The target is a VOC domain-containing protein.

Target sequence: MTGRVVHFEVPFDDADRAKAFYQEAFGWKVEEFPGMDYTIVSSGPTSDQGPTESGYINGGMAPRDAERAFKAPVIVIDVESIDDALKKIGELGGKTAVEKQPVADMGFAAYFTDPEGNVMGLWETAKS

Starting minibinder sequence: SKFPNYYFFAKLVNGYLELSKKFKSFKDFEKYIEKMFKKYKEKFYQDFKEALLEYVKKEFEKRQ

All structures and binding effects described here are computed predictions, not measurements.

## Round 1: Y7I/F8G

In the binder's first helix, Y7 rests against target H7, V76 and W123, and F8 against target H7, I40 and N58. Is complex formation favoured or disfavoured by Y7I/F8G?

Prediction: Favoured, and this variant becomes the incumbent, the design on which further substitutions are made. I7 meets target V6, H7 and W123, while G8 only grazes the surface. Smaller side chains may let the helix settle better, though neither substitution can be credited alone.

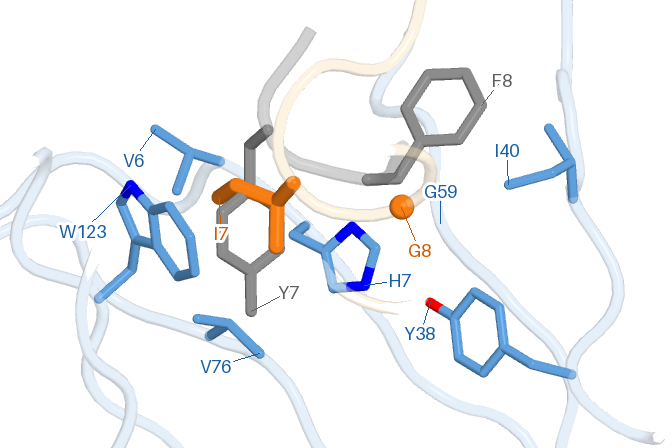
Y7I/F8G near target H7, I40 and W123, with old side chains in gray, new ones in orange and target residues in blue. In every panel, a dashed line is a polar contact in that particular model; the discussion ignores those that don't recur across predictions.

## Round 2: G15M/A51F

Binder G15, in helix 1, brushes target M36, while A51, in helix 3, has no lasting target contact. Does G15M/A51F reduce the binder's hold?

Prediction: No, the hold is about the same, and the incumbent stays. M15 reaches target M36 and Y38, and F51 finds no steady partner. The added contact brings no evident benefit.

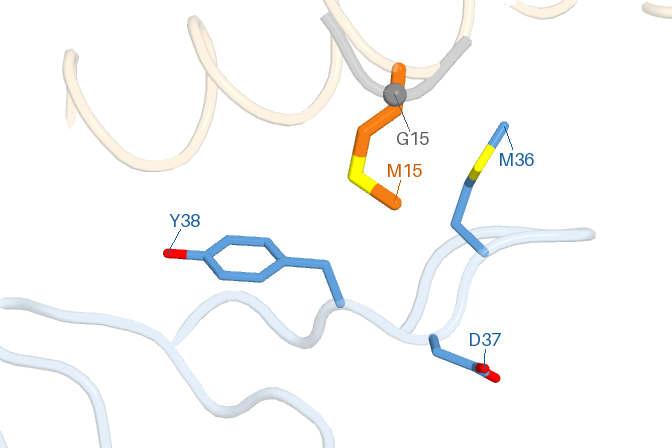
G15M beside target M36, D37 and Y38.

## Round 3: F9E/L12F

Binder F9 and L12, in helix 1, both cover target F33 and I40, and L12 also touches target M36. What happens to binding with F9E/L12F?

Prediction: Binding decreases sharply, so the pair is dropped. F12 spreads onto target Y38 and T39, but E9 keeps only target I40. Placing a carboxylate on a hydrophobic patch is probably costly, and the bulkier F12 may contribute.

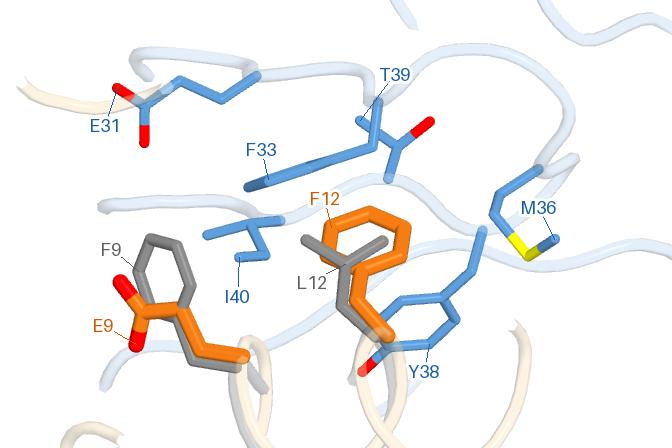
F9E/L12F among target F33, M36, Y38 and I40.

## Round 4: N14L/F37L/F44V

Binder N14 touches target V103 and A104, hydrogen bonding to the latter's backbone. F37, in helix 2, lies against target F33 and P34, and F44, in helix 3, against target E31 and F33. Is N14L/F37L/F44V favourable for binding?

Prediction: No, strongly unfavourable, and the incumbent stands. L14 loses the hydrogen bond, L37 and V44 both leave target F33, and binder Y45 loses its bond to the target E32 backbone. Uncovering target F33 is one plausible cause.

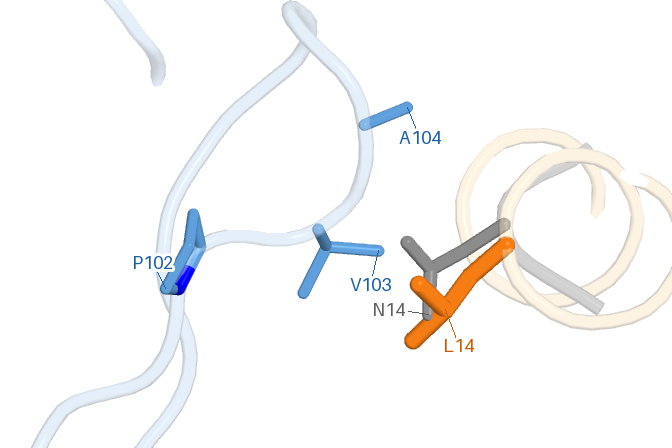
N14L next to target P102, V103 and A104.

## Round 5: G8V/F37V/Y40H

Binder G8 skims target H7, Y38 and I40, F37 covers target F33 and P34, and loop residue Y40 leans on that same proline. Is G8V/F37V/Y40H an improvement or a regression in binding?

Prediction: A large regression, which is discarded. V8 presses on target I40 and H40 stays on target P34, but V37 loses steady contact and the binder shifts. Crowding at position 8 or the missing ring at 37 could be responsible.

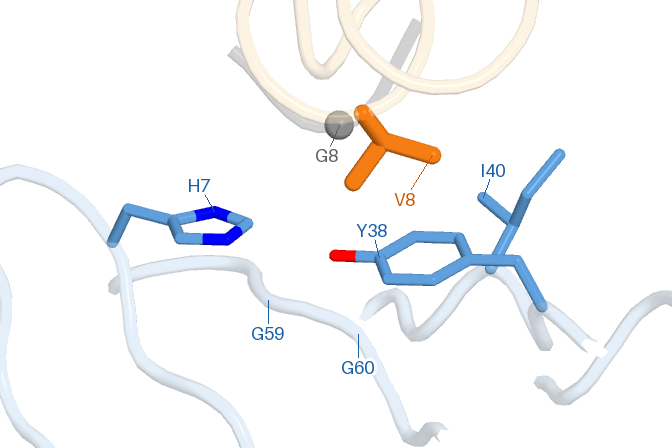
G8V near target H7, Y38 and I40.

## Round 6: P4K

Binder P4, in the opening loop, sits against target D48. Is complex formation favoured or disfavoured by P4K?

Prediction: Neither, so the incumbent keeps its proline. K4 makes no lasting contact, even with the oppositely charged target D48, suggesting that the proline's contact matters little.

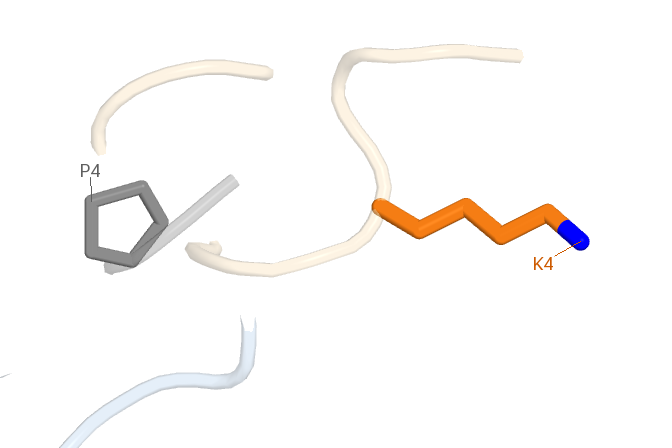
P4K, with the old binder laid onto the new pose and no target residue close enough to draw.

## Round 7: K2G

Binder K2, in the same loop, lightly touches target D48 and Q49. Does K2G loosen the hold on the target?

Prediction: No, the hold is essentially unaffected, and K2 remains. G2 makes the same glancing contacts, so the lysine side chain seems to add little here.

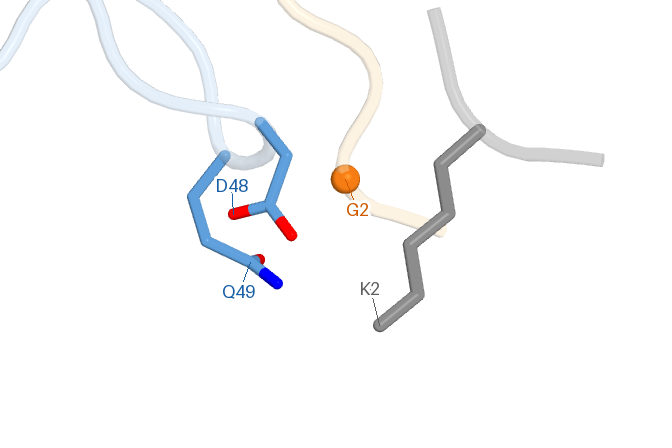
K2G by target D48 and Q49, with the old binder laid onto the new pose.

## Round 8: P4Y/L12F/F48V

Binder P4 touches target D48, L12 lies across target F33, M36 and I40, and F48, in helix 3, meets target F33. What does P4Y/L12F/F48V do to binding?

Prediction: Binding falls steeply, and nothing is kept. Y4 hydrogen bonds to target E31 and V48 still reaches target F33, but F12 loses target M36. Binder F9 also leaves target F33 and I40 for M106. This disturbed hydrophobic cluster probably outweighs the new bond.

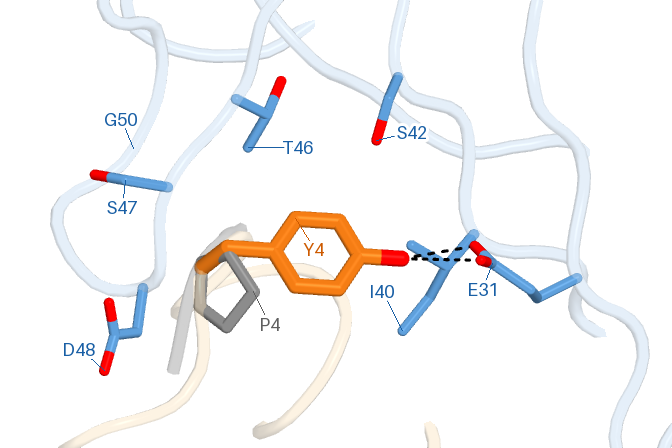
P4Y among target E31, I40, T46 and D48.

## Round 9: N5H

Binder loop residue N5 touches target I40 and N58 and hydrogen bonds to the backbone of target V41 and G59. Is N5H a favourable change for binding?

Prediction: Neutral, and the incumbent is unchanged. H5 rests on target Q49 and bonds backbone to backbone with target D48. The loop appears to trade one workable arrangement for another.

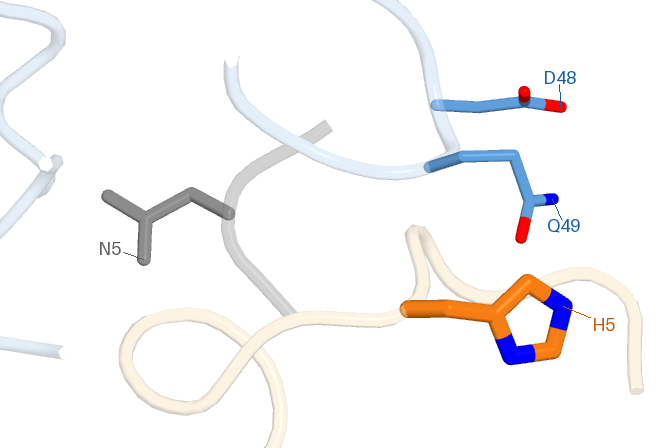
N5H beside target D48 and Q49, with the old binder laid onto the new pose.

## Round 10: P4K/N14A/F44I

Binder P4 contacts target D48, N14 engages target V103 and A104, and F44 lies on target E31 and F33. Is P4K/N14A/F44I an improvement or a regression over the incumbent?

Prediction: An improvement, and all three carry forward. K4 hovers near target M106 and the target's C-terminus, A14 retains target V103, and I44 retains target E31. The contacts do not explain the gain. Since P4K alone is neutral, the other substitutions or the combination probably account for it.

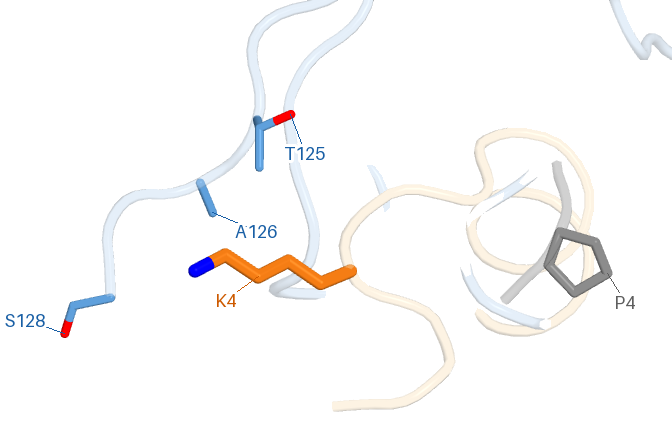
P4K near target T125, A126 and S128, with the old binder laid onto the new pose.

## Round 11: K4L/I7R/Y16F

Binder K4 grazes target M106, and I7 sits against target H7 and W123. Y16, in helix 1, touches target M36 and hydrogen bonds to the target P34 backbone. Does K4L/I7R/Y16F favour or disfavour complex formation?

Prediction: Formation is heavily disfavoured, and the incumbent stays. L4 meets target M106, R7 lies against target V6, H7 and W123, and F16 keeps target M36 without the hydrogen bond. Both the lost hydroxyl and a charge in largely nonpolar surroundings are likely costs.

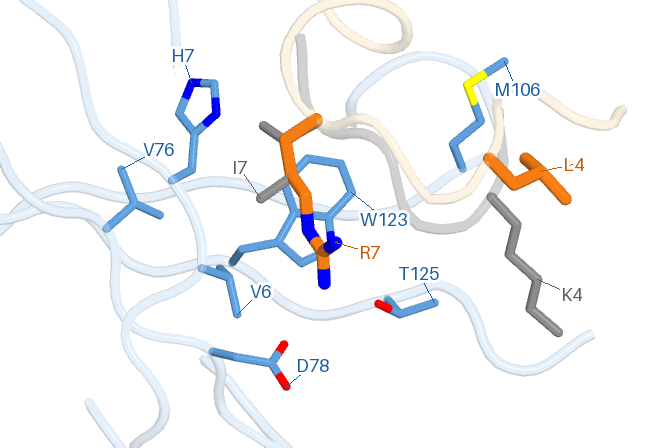
K4L/I7R among target V6, H7, M106 and W123.

## Round 12: I7A/A10K/F48H

Binder I7 contacts target H7 and W123, A10 in the same helix contacts target M106, and F48 contacts target F33. Does I7A/A10K/F48H reduce the hold?

Prediction: Yes, greatly, and the variant is set aside. No reliable bound arrangement emerges, so its contacts are unknown. Each substitution shrinks a nonpolar side chain or introduces a polar group, which together may undermine the interface.

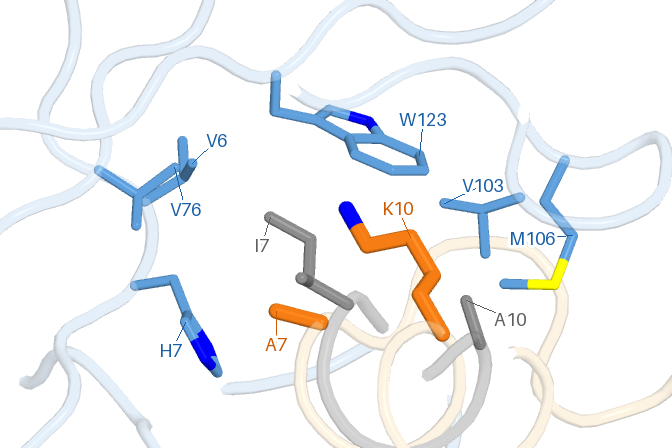
I7A/A10K with target H7, V103, M106 and W123.

## Round 13: F48M

The ring of binder F48 rests against target F33. What happens to binding with F48M alone?

Prediction: Binding drops sharply, so F48 stays. M48 touches target I40 instead, binder F9 slips off target F33 and I40, and binder L12 loses target Y38. Methionine is hydrophobic too, so the ring's shape and rigidity probably help organise this cluster.

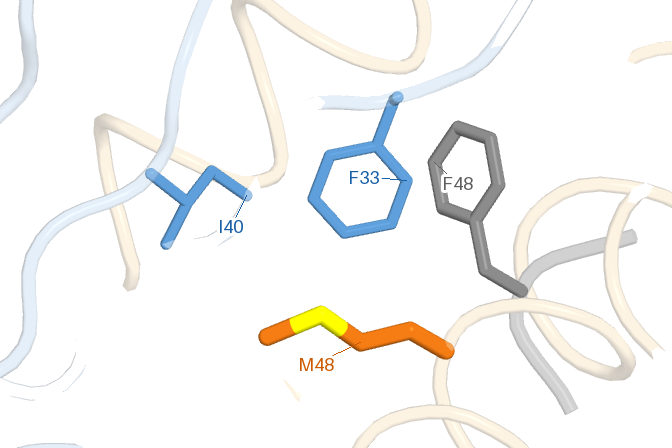
F48M beside target F33 and I40.

## Round 14: Y6N

Binder Y6, just before helix 1, hydrogen bonds to target S42 and leans on target T46. Is Y6N favourable for binding?

Prediction: Yes, favourable, giving a new incumbent. N6 has no steady target contact, but binder K2 settles against target D48 and binder V13 against target A104. Removing the ring may let neighbouring residues fit better, though the contacts at position 6 offer no explanation.

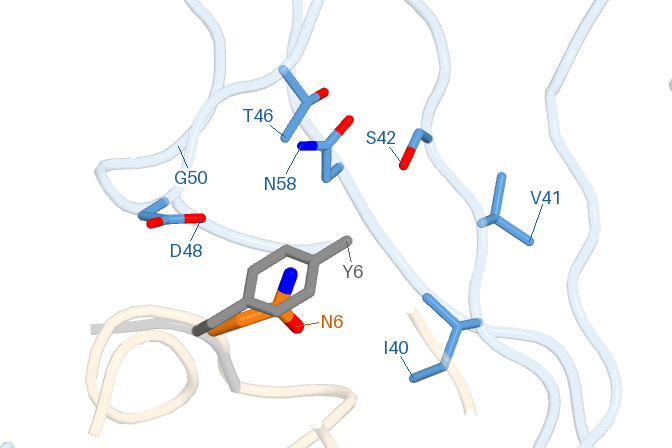
Y6N near target S42, T46 and D48.

## Round 15: A10V/L19N/Y40E

Binder A10 touches target M106, L19 further along helix 1 touches target M36, and Y40 touches target P34. Is A10V/L19N/Y40E an improvement or a regression in binding?

Prediction: A regression, and it is not kept. V10 adds target V103 and W123, and E40 stays on target P34, but N19 scarcely reaches target M36. Polar groups at 19 and 40 may suit those nonpolar partners poorly, or valine may crowd its site.

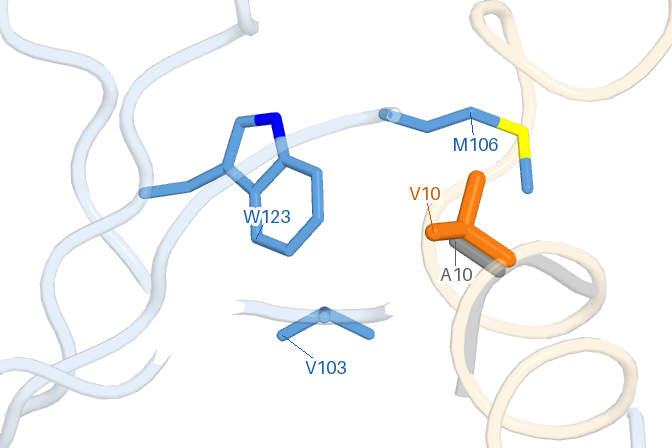
A10V against target V103, M106 and W123.

## Round 16: A10F/Y40L/I44Y

Binder A10 and Y40 rest on target M106 and P34 respectively, while I44 now only brushes target E31. Is complex formation favoured or disfavoured by A10F/Y40L/I44Y?

Prediction: Disfavoured, leaving the incumbent in place. F10 adds target W123, L40 keeps target P34, and Y44 touches target F33 and hydrogen bonds to target E31. However, binder L12 and V13 lose target Y38 and A104 respectively. Bulk at position 10 may displace the helix, but no variant isolates it.

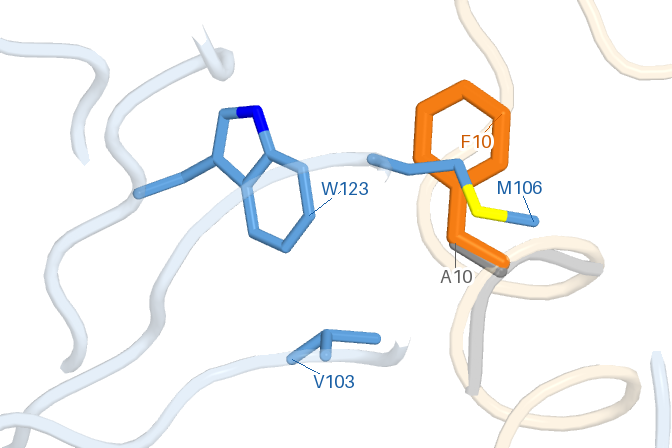
A10F against target V103, M106 and W123.

## Round 17: F9I/L12A

Binder F9 covers target F33 and I40, while L12 spans target F33, M36, Y38 and I40. Does F9I/L12A weaken the hold?

Prediction: Yes, by a wide margin, and both are dropped. I9 keeps the same partners, but A12 reaches only target F33, and binder K11 loses its salt bridge to target E9. Alanine is probably too short to fill the patch, although I9 may share the blame.

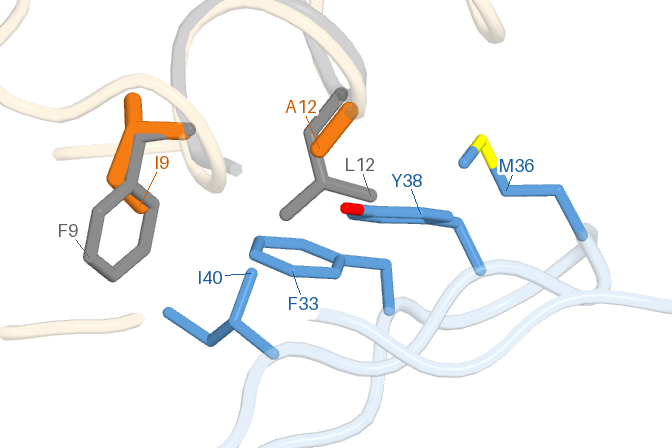
F9I/L12A among target F33, M36, Y38 and I40.

## Round 18: Y16I

Binder Y16 lies on target M36 and hydrogen bonds to the backbone of target P34. How does binding respond to Y16I?

Prediction: Binding decreases greatly, so tyrosine stays. I16 still touches target M36 but cannot make the bond, and binder F9, L12 and L19 lose target F33, Y38 and M36 respectively. The tyrosine seems to anchor the helix, which also fits the result of round 11.

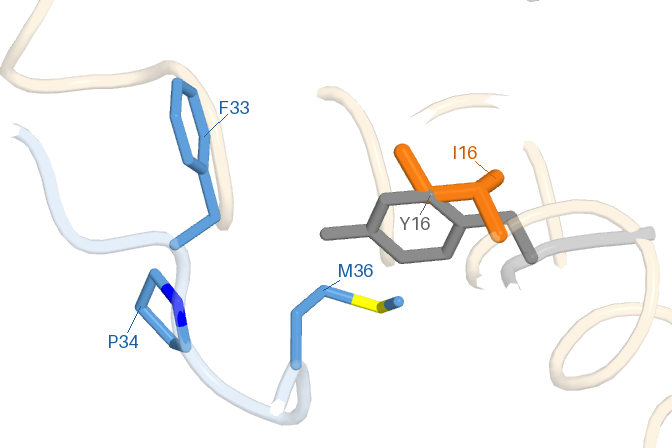
Y16I beside target F33, P34 and M36.

## Round 19: Y40W

Binder Y40, in the loop after helix 2, leans on target P34. Is Y40W a favourable change for binding?

Prediction: Neutral, and the incumbent is retained. W40 extends over target E32, F33 and P34. Tyrosine may already provide most of what this position can contribute.

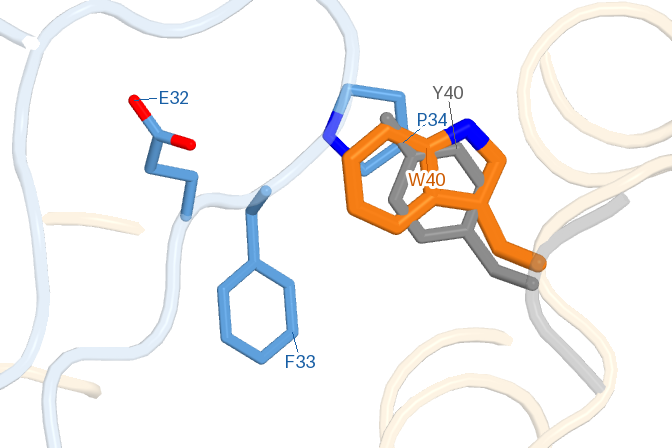
Y40W alongside target E32, F33 and P34.

## The resulting design

The best design overall is the incumbent from round 14, which carries P4K/Y6N/Y7I/F8G/N14A/F44I. It is predicted to bind far better than the starting design, and its interface is modelled with confidence.

Final sequence: SKFKNNIGFAKLVAGYLELSKKFKSFKDFEKYIEKMFKKYKEKIYQDFKEALLEYVKKEFEKRQ

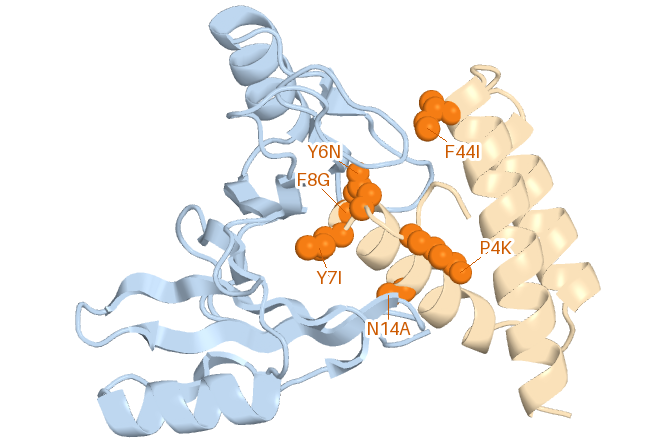
The whole final complex, with the target in pale blue, the binder in pale orange and side chains that differ from the start as orange spheres.

## What this target wants from a binder

The predictions favour close hydrophobic coverage of target F33, P34, M36, Y38 and I40, supplied chiefly by binder F9, L12, Y16, F37 and F48. Single substitutions give the clearest evidence, supporting phenylalanine at 48 and a hydrogen-bonding tyrosine at 16. Combined substitutions suggest keeping rings at 9 and 37 and leucine at 12, where variants with either larger or smaller residues fare much worse.

Along the rest of helix 1, the favoured design has a branched nonpolar residue at 7, facing target V6, H7 and W123, and small residues at 8, 10 and 14. Binder K11 pairs with target E9 and hydrogen bonds to target Y111, while binder Y45 and Y55 bond to the backbone of target E32 and D105, although these binder positions are never varied. In the opening loop, positions 2, 4 and 5 tolerate the single substitutions tried, and asparagine is preferred to tyrosine at 6.

The predictions argue against stripping rings from around target F33 and, less certainly, against charge at binder positions 7, 9 and 10 or bulk at 8 and 10. They favour preserving the fit of the central hydrophobic cluster over adding contacts around it.